# Designing a minibinder against a peptidyl-prolyl cis-trans isomerase

The target is a peptidyl-prolyl cis-trans isomerase; the sequence shown may be one domain of it.

Target sequence: MLKRSVLMAASLALSASAWAANSMIEMKTSMGNIEIELFNDKAPLSAANFEKYVSSSFYTGTIFHRVIPGFMIQGGGMDAAMVERPNTRPPVRNESYNGLSNQRGTLAMARTNHPDSAKSQFFINLVDNDFLNKSPRNAGYAVFGRVTKGMDVVDKIAKVPTRNVGVHQNVPAQPVKILSVKIKPATAKN

Starting minibinder: QEEISFPEKILKQIAKPFKTYSKVRGVSDKEGMKKLFGQFAKDVLPGYSSEVVAYFKKEVIKIIFQ

Here is the predicted structure of the unmutated complex.
């Protein structure tokens, strides 16, 4: 009797979880707002990692610090003074084998030359960058989301003047700030 | 082992961002773009060997100036 009631209640809770497919993200920037679908289903480690940074407000006050027109915009690791944001989480395993392509409007994890070195930094592809996909000659860059609204904002960011700051190249001359990043409520989606 | 040969689609996907990279830096001539490719590769093509990058440079310049 109690076990059957618990199963029905758990089924309802699981039904809500089963209906909450991929997470939706609202990113407010100094140049406009961007909405993002995370691919929790195909890039679960990278999507979960991104959500943990979002939930801790890690991205607030970071910038898009590396902007390369015709390629991508990169952010989520540096503040406006080009100081690396401390207290990153452990590196996340590279999910580039997930079959997702670095197409225009997709988000992927930035990393060092070590394939499993991604932490907080991400980039948004401005064009189809097939050479970033996993191949025999490249470990690839893990796609974990896509822009669903505000690709015009991303394109506007891509056009800002850039300069070099010490060893950092392609830095926006005027900082493009990430003002807030929030996981949108998992309510009925229309 | 003969990874030097890449599909033409991949080479065009490199040529496209390189053209933009060069344009915003005021470089549009063949010799200037040849000189610029090394820095482009550092910015855009991490994880490729110097041999593959040299191959990309050769083929991408050919695509742009054919």
């Amino acid at each position: 009797m109690l076990k059957r009631s618990v199963l029905m209640a758990a089924s309802l809770a699981l039904s809500a979880s089963a209906w909450a497919a991929n997470s939706m993200i609202e990113m407010k920037t100094s140049m406009g707002n961007i909405e993002i679908e995370l691919f929790n289903d195909k890039a679960p480690l990278s999507a979960a990692n991104f959500e943990k940074y979002v939930s801790s407000s890690f991205y607030t006050g970071t910038i898009f610090h590396r902007v390369i027109p015709g390629f991508m915009i990169q952010g989520g690791g540096m503040d406006a003074a080009m100081v690396e944001r401390p207290n990153t989480r452990p590196p996340v395993r590279n999910e580039s084998y997930n079959g997702l392509s670095n197409q225009r409007g997709t988000l992927a994890m930035a990393r060092t030359n070590h394939p499993d070195s991604a932490k907080s930094q991400f980039f948004i592809n401005l064009v189809d960058n097939d050479f970033l996909n996993k191949s025999p000659r490249n470990a690839g860059y893990a796609v974990f989301g896509r822009v669903t609204k505000g690709m015009d904002v991303v394109d506007k960011i891509a056009k800002v003047p850039t300069r070099n700051v010490g060893v950092h190249q392609n830095v926006p001359a005027q900082p493009v700030k990430i003002l807030s990043v929030k996981i949108k409520p998992a309510t009925a989606k229309n | 082992q003969e990874e030097i040969s890449f599909p033409e689609k991949i080479l065009k996907q490199i040529a496209k961002p390189f053209k933009t990279y060069s344009k915003v830096r005021g470089v549009s001539d063949k010799e200037g773009m040849k000189k610029l490719f090394g820095q482009f590769a550092k910015d855009v093509l991490p994880g490729y060997s110097s041999e593959v990058v040299a191959y990309f440079k050769k083929e991408v310049i050919k695509i742009i100036f054919q």

No binding was measured for anything described here: the structures and the effects of every change are computed predictions.

## Trial 1: p.Phe6Met and p.Tyr48Trp

Two loop residues of the binder were swapped together, Phe6 to Met and Tyr48 to Trp. The pair was a poorer predicted binder than the starting design, which stayed the baseline. Both swaps kept a large, mostly nonpolar side chain. The model could not settle on a placement against the target for either design, so there are no reliable contacts to explain the drop, and the two swaps cannot be told apart.

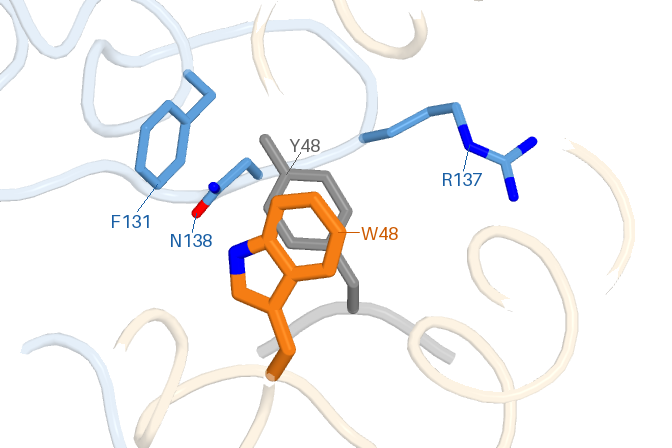
Close-up of p.Tyr48Trp, with the old side chain in gray, the new one in orange and the target's Phe131, Arg137 and Asn138 in blue. The close-ups each come from a single predicted structure, whose polar contacts are dashed; only those that persist from model to model count as bonds in the text.

## Trial 2: p.Phe6Pro and p.Gly47Arg

This trial again changed two loop positions of the starting design: Phe6 became Pro, and Gly47 became Arg. The predicted effect was negative, and the baseline did not change. The first swap removed an aromatic ring; the second put a long, charged side chain where there had been none. Either might have hurt, but with no dependable pose before or after, the contacts cannot say which.

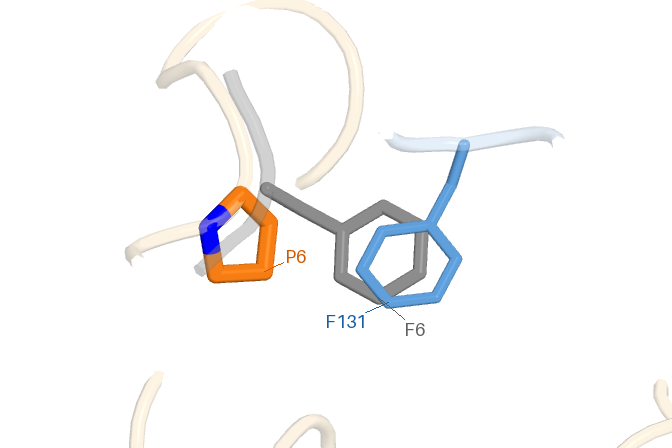
Close-up of p.Phe6Pro near the target's Phe131, with the old binder laid onto the new pose.

## Trial 3: p.Thr20Ile

Thr20, in the binder's first helix, was replaced by Ile in the starting design. Computed binding went down, so the starting design remained the baseline. The swap exchanged a small side chain with a hydroxyl for a larger, wholly nonpolar one. Neither version had a trustworthy placement on the target, and the result has no explanation in the contacts.

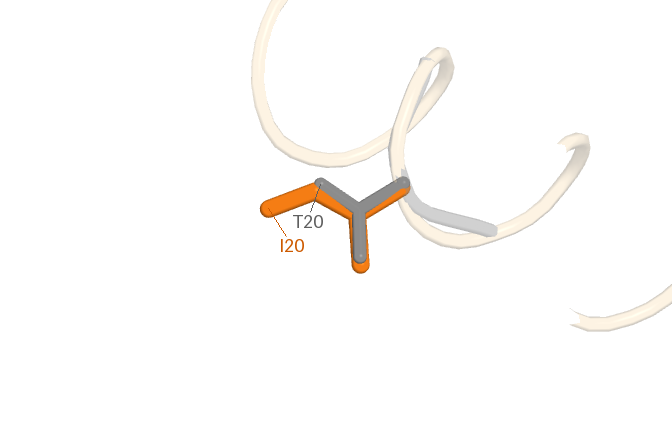
Close-up of p.Thr20Ile, with the old binder laid onto the new pose and no target residue close enough to be drawn.

## Trial 4: p.Lys12Arg and p.Lys16Arg

Two lysines in the first helix, Lys12 and Lys16, both became Arg. The double swap was a far better predicted binder and became the new baseline. The model now gave the complex a well-defined pose, which the starting design had lacked. Even so, Arg12 made no lasting contact with the target, and Arg16 only grazed the target's Val127. Positive charge was kept at both positions, so a change in charge cannot be the reason, and these slight contacts do not account for so large a gain. Nor can the credit be divided between the two.

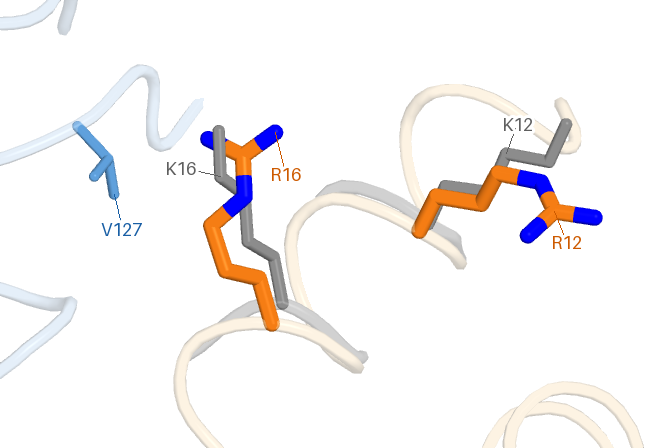
Close-up of p.Lys12Arg and p.Lys16Arg, with the target's Val127.

## Trial 5: p.Thr20Ile

The Thr20 to Ile swap was made again, this time on the baseline carrying Arg12 and Arg16. It is expected to reduce affinity by a wide margin, and the baseline stood. Thr20 had rested against the target's Pro69; with Ile20, the model no longer gave a reliable pose. A nonpolar side chain should be compatible with proline, so the chemistry of this one contact does not explain the loss.

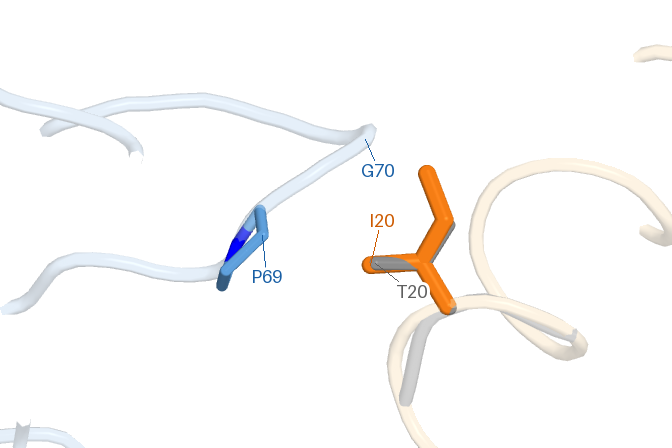
Close-up of p.Thr20Ile by the target's Pro69 and Gly70, with the variant laid onto the earlier design's pose.

## Trial 6: p.Tyr48Lys

Here Tyr48, in the loop after the second helix, was swapped for Lys. Computed binding went down sharply, and the baseline was kept. Tyr48 had been doing two jobs: its side chain hydrogen-bonded to the backbone of the target's Phe131, and it packed against Phe131, Arg137 and Asn138. With Lys48 the predicted pose was lost. A likely reason is that Lys has no aromatic ring to fill this site and brings a positive charge close to Arg137, which is also positive.

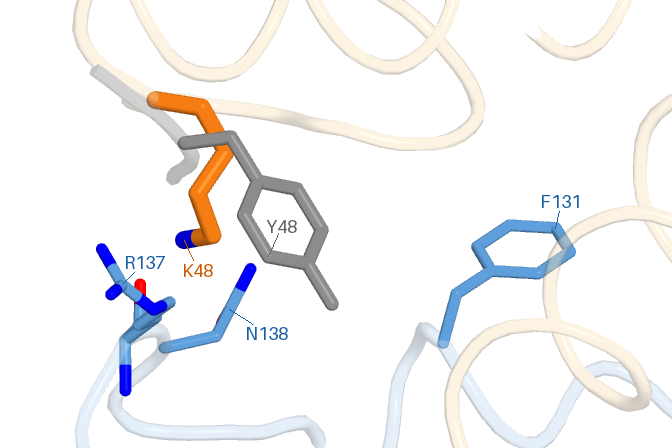
Close-up of p.Tyr48Lys by the target's Phe131, Arg137 and Asn138, with the variant laid onto the earlier design's pose.

## Trial 7: p.Glu3Lys

Glu3, in the loop ahead of the first helix, was changed to Lys, reversing its charge. The predicted effect was strongly positive, and Lys3 joined Arg12 and Arg16 in the new baseline. The contacts offer no reason. Both side chains touched the target's Arg137 only lightly, and simple charge matching would have favored Glu beside an arginine. The cause of this gain remains open.

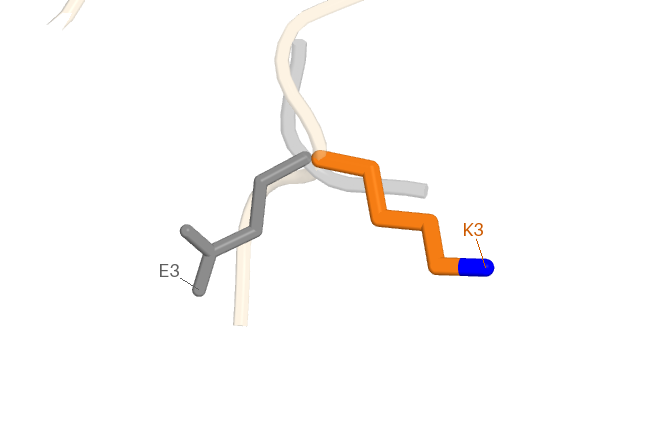
Close-up of p.Glu3Lys, with no target residue close enough to be drawn.

## Trial 8: p.Ile4Val and p.Tyr48Phe

Two conservative loop swaps were combined: Ile4 to Val, and Tyr48 to Phe. Together they made a far poorer predicted binder, and the baseline was unchanged. Phe48 kept the packing on the target's Phe131, Arg137 and Asn138 but lost the hydrogen bond to the backbone of Phe131, since Phe has no hydroxyl. The smaller Val4 had less contact with Arg137 than Ile4, and the binder's Pro46 no longer packed on the target's Tyr141. The lost hydrogen bond probably contributed, but the swaps were not tested separately.

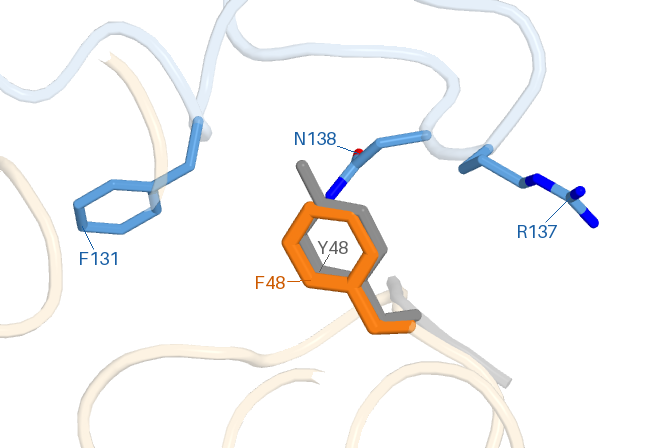
Close-up of p.Tyr48Phe, with the target's Phe131, Arg137 and Asn138.

## Trial 9: p.Lys3Gln

Lys3 was replaced by Gln, which is polar but uncharged. This is expected to reduce affinity, though less severely than the swaps at Tyr48 in Trials 6 and 8, and Lys3 stayed in the baseline. Residue 3 actually gained a hydrogen bond, from its own backbone to the target's Arg137, so the interface looked no poorer here. The visible contacts do not explain the preference for Lys.

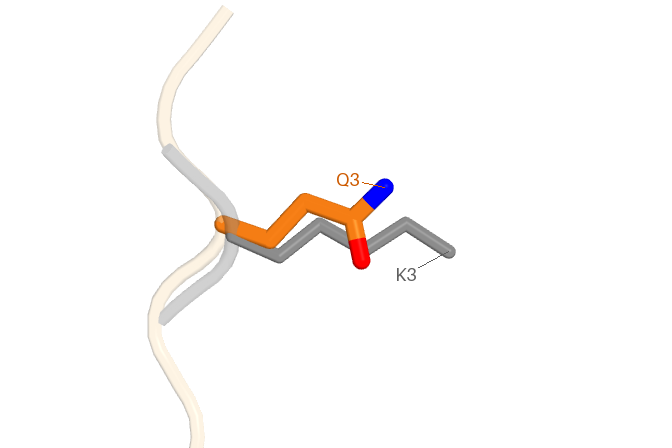
Close-up of p.Lys3Gln, with no target residue close enough to be drawn.

## Trial 10: p.Tyr21Arg and p.Tyr48His

Two tyrosines were swapped at once: Tyr21, in the first helix, to Arg, and Tyr48 to His. Computed binding fell a long way, and the baseline held. Tyr21 had made only light contact with the target's Ile68, Gln169 and Asn170, while Tyr48 held its hydrogen bond and packing around Phe131. The variant had no dependable pose. Loss of the larger Tyr48 contact may be part of the reason, but the pair does not show how much each swap cost.

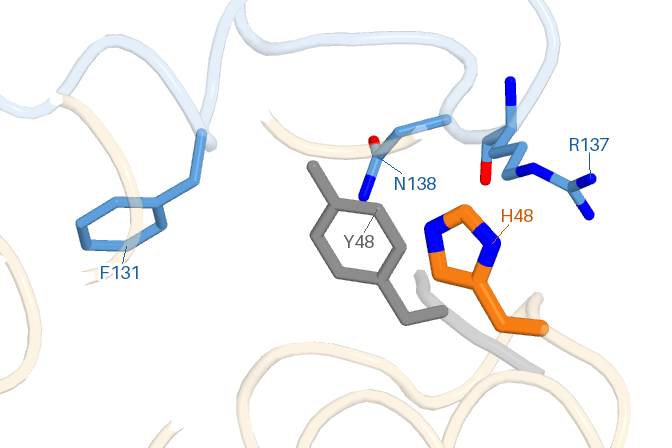
Close-up of p.Tyr48His by the target's Phe131, Arg137 and Asn138, with the variant laid onto the earlier design's pose.

## Trial 11: p.Ile10Lys

Ile10, on the first helix, was changed to Lys. The outcome was a much poorer predicted binder, and the baseline stayed. Ile10 had packed on the target's Asp130; Lys10 found no lasting partner, despite its opposite charge. The binder shifted on the target. Arg16 gained a salt bridge with Asp130, Pro17 packed on Phe131 and Val24 on Pro69, but Ile4 and Phe6 lost their packing on Arg137, and Lys9 lost its own salt bridge with Asp130. The new contacts apparently did not make up for the old ones.

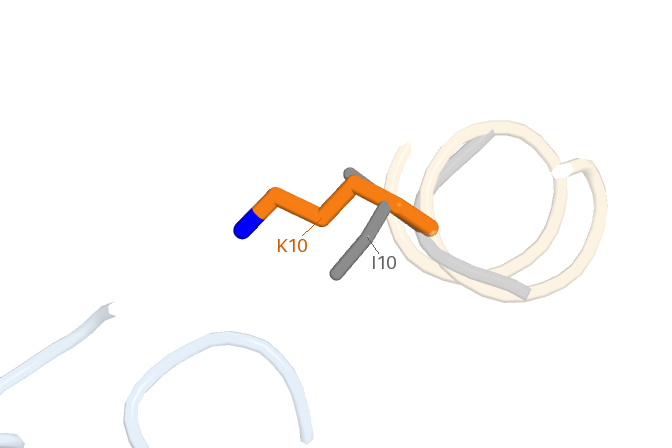
Close-up of p.Ile10Lys, with the old binder laid onto the new pose and no target residue close enough to be drawn.

## Trial 12: p.Val44Tyr

Val44, in the second helix, was enlarged to Tyr. The predicted effect was strongly negative, leaving the baseline as it was. Val44 had packed on the target's Ile68, Phe71 and Phe131; Tyr44 kept the first two and lost Phe131. Elsewhere, Thr20 came off Pro69, and Arg25 and Asp43 each lost a hydrogen bond to Asn170. The likely reason is size: the bulkier side chain seems not to fit without disturbing its neighbors.

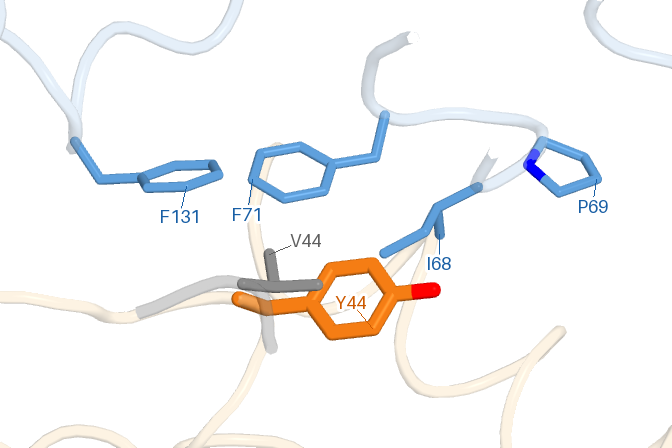
Close-up of p.Val44Tyr, with the target's Ile68, Pro69, Phe71 and Phe131.

## Trial 13: p.Ile14Asp

In the first helix, Ile14 was swapped for Asp. Computed binding dropped steeply, and the baseline was retained. Ile14 had packed on the target's Phe131, and with Asp14 the model lost the pose. A small, negatively charged side chain is a poor substitute for a nonpolar one against an aromatic ring, which probably explains the loss.

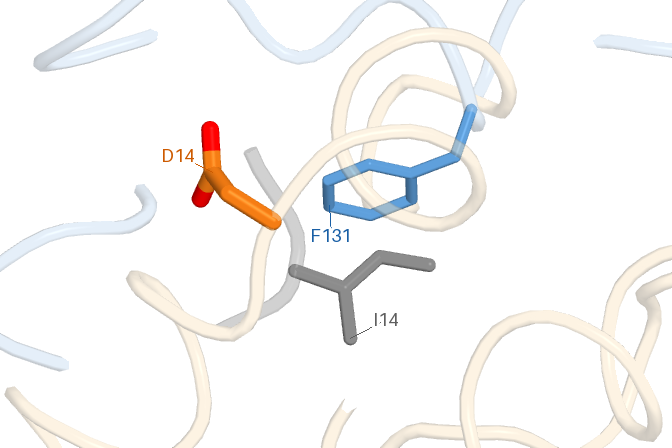
Close-up of p.Ile14Asp by the target's Phe131, with the variant laid onto the earlier design's pose.

## Trial 14: p.Tyr48Ile

Tyr48 was changed on its own once more, now to Ile. It was a far poorer predicted binder, so Tyr48 remained in the baseline. Ile is nonpolar, yet it has neither the aromatic ring nor the hydroxyl that had served the contacts with the target's Phe131, Arg137 and Asn138. No reliable pose survived, which suggests that greasiness alone is not enough at this position.

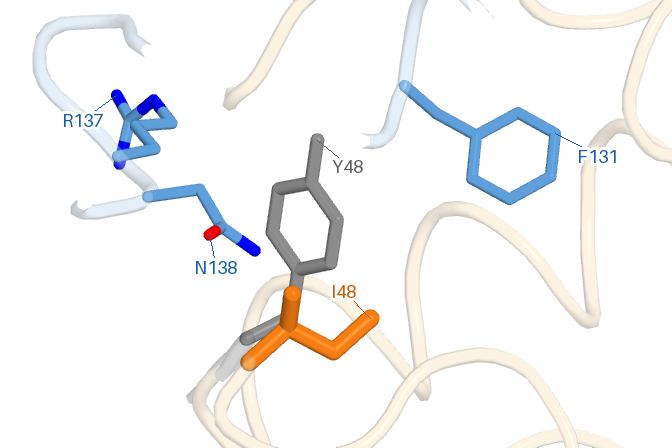
Close-up of p.Tyr48Ile by the target's Phe131, Arg137 and Asn138, with the variant laid onto the earlier design's pose.

## Trial 15: p.Arg25Met

Arg25, on the first helix, became Met. This is expected to reduce affinity greatly, and the baseline did not move. Arg25 had hydrogen-bonded to the target's Asn170, whereas Met25 made no lasting contact. The plain inference is that an uncharged, largely nonpolar side chain could not replace arginine's polar link to asparagine.

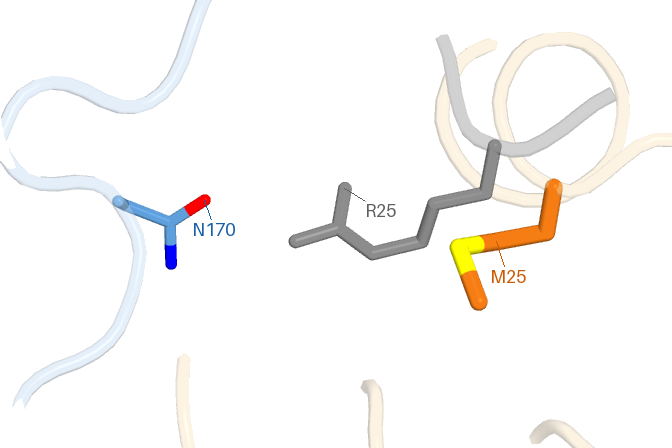
Close-up of p.Arg25Met, with the target's Asn170.

## Trial 16: p.Thr20Ile

Thr20 was swapped for Ile a third time, now in the baseline that also carried Lys3. The variant was a better predicted binder, and it became the baseline. Both Thr20 and Ile20 packed on the target's Pro69, so the list of contacts did not change; the larger nonpolar side chain may simply suit proline better. The same swap had failed in Trial 5, where the only difference in the baseline was Glu3 instead of Lys3. Its predicted value therefore depends on the rest of the binder.

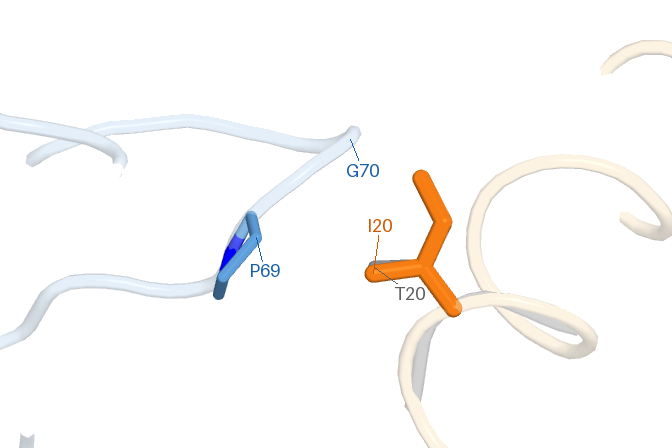
Close-up of p.Thr20Ile, with the target's Pro69 and Gly70.

## Trial 17: p.Tyr21Phe

Tyr21 was changed to Phe, a swap that removes only the hydroxyl. Computed binding nevertheless went down by a large amount, and the baseline kept Tyr21. That residue had just brushed the target's Ile68 and Asn170, with no hydrogen bond seen, and the variant's pose was not reliable. The hydroxyl appears to matter, but the contacts do not show how.

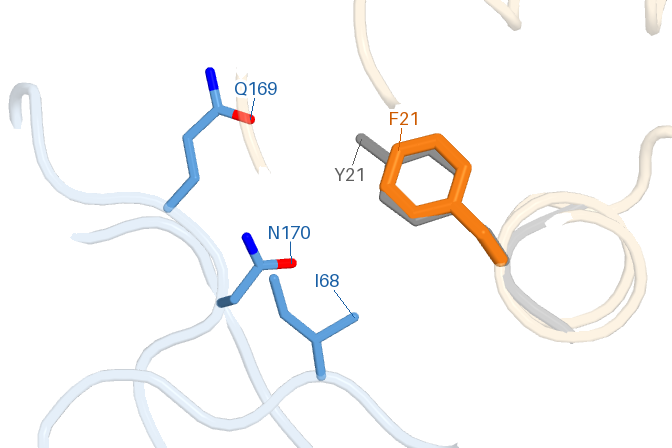
Close-up of p.Tyr21Phe by the target's Ile68, Gln169 and Asn170, with the variant laid onto the earlier design's pose.

## Trial 18: p.Lys30Glu

Lys30, in the second helix, was replaced by Glu, turning a positive charge negative. The result was a much poorer predicted binder, and the baseline was left alone. Lys30 had no lasting contact with the target, so no lost contact explains the fall, although the model's pose did not survive the swap. The charge reversal may have acted indirectly.

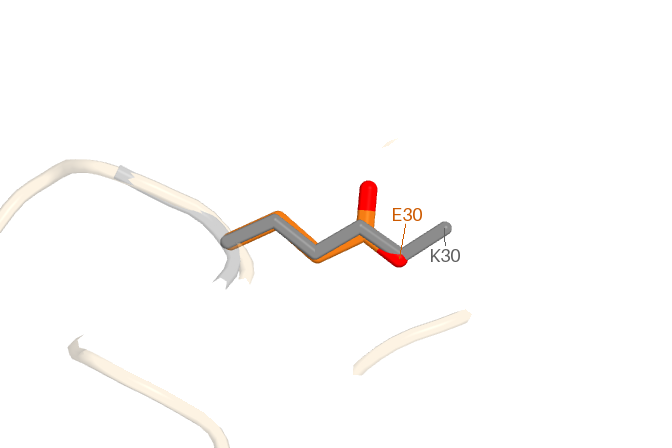
Close-up of p.Lys30Glu, with the variant laid onto the earlier design's pose and no target residue close enough to be drawn.

## The best design

The best design overall was the Trial 16 variant, which differs from the start by p.Glu3Lys, p.Lys12Arg, p.Lys16Arg and p.Thr20Ile. It is a far better predicted binder than the starting design.

Final minibinder: QEKISFPEKILRQIARPFKIYSKVRGVSDKEGMKKLFGQFAKDVLPGYSSEVVAYFKKEVIKIIFQ

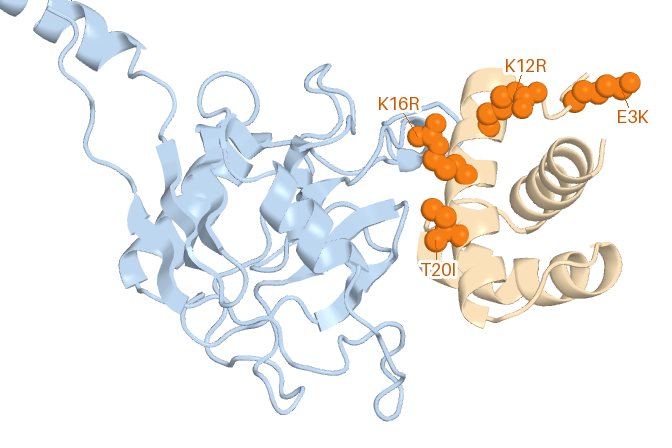
The whole final complex, with the target in pale blue, the binder in pale orange and the side chains that differ from the start as orange spheres.

## What this target wants from a binder

The predictions favor a nonpolar, aromatic-friendly surface around the target's Phe131, framed by specific polar contacts. Tyr48 is the clearest case. Its ring packs on Phe131, Arg137 and Asn138 while its hydroxyl-bearing side chain bonds to the backbone of Phe131. Lys and Ile each failed there alone; Trp, Phe and His also fared worse, but only alongside other swaps.

On the first helix, the predictions favor Ile at positions 10 and 14, facing Asp130 and Phe131, and count against the charged residues tried there. Position 44 wants a compact nonpolar side chain such as Val against Ile68, Phe71 and Phe131; Tyr was too much. Arg25 should be kept for its hydrogen bond to Asn170, and Tyr21 for a hydroxyl whose role is unclear.

Other contacts in the final model were never tested by a swap: Gln13 and Lys9 with Asp130, Asp43 with Arg66 and Asn170, and Pro46 with Asn138 and Tyr141. They are sensible to preserve, but their importance is unproven even in the predictions.

Some gains came from positions with little contact. Lys was favored over Glu and Gln at position 3, and Arg at positions 12 and 16 helped as a pair, for reasons the interface does not show. Glu at position 30 is best avoided. Ile20 against Pro69 was favored only once Lys3 was present, so a swap that fails in one baseline may deserve another try after the binder has changed.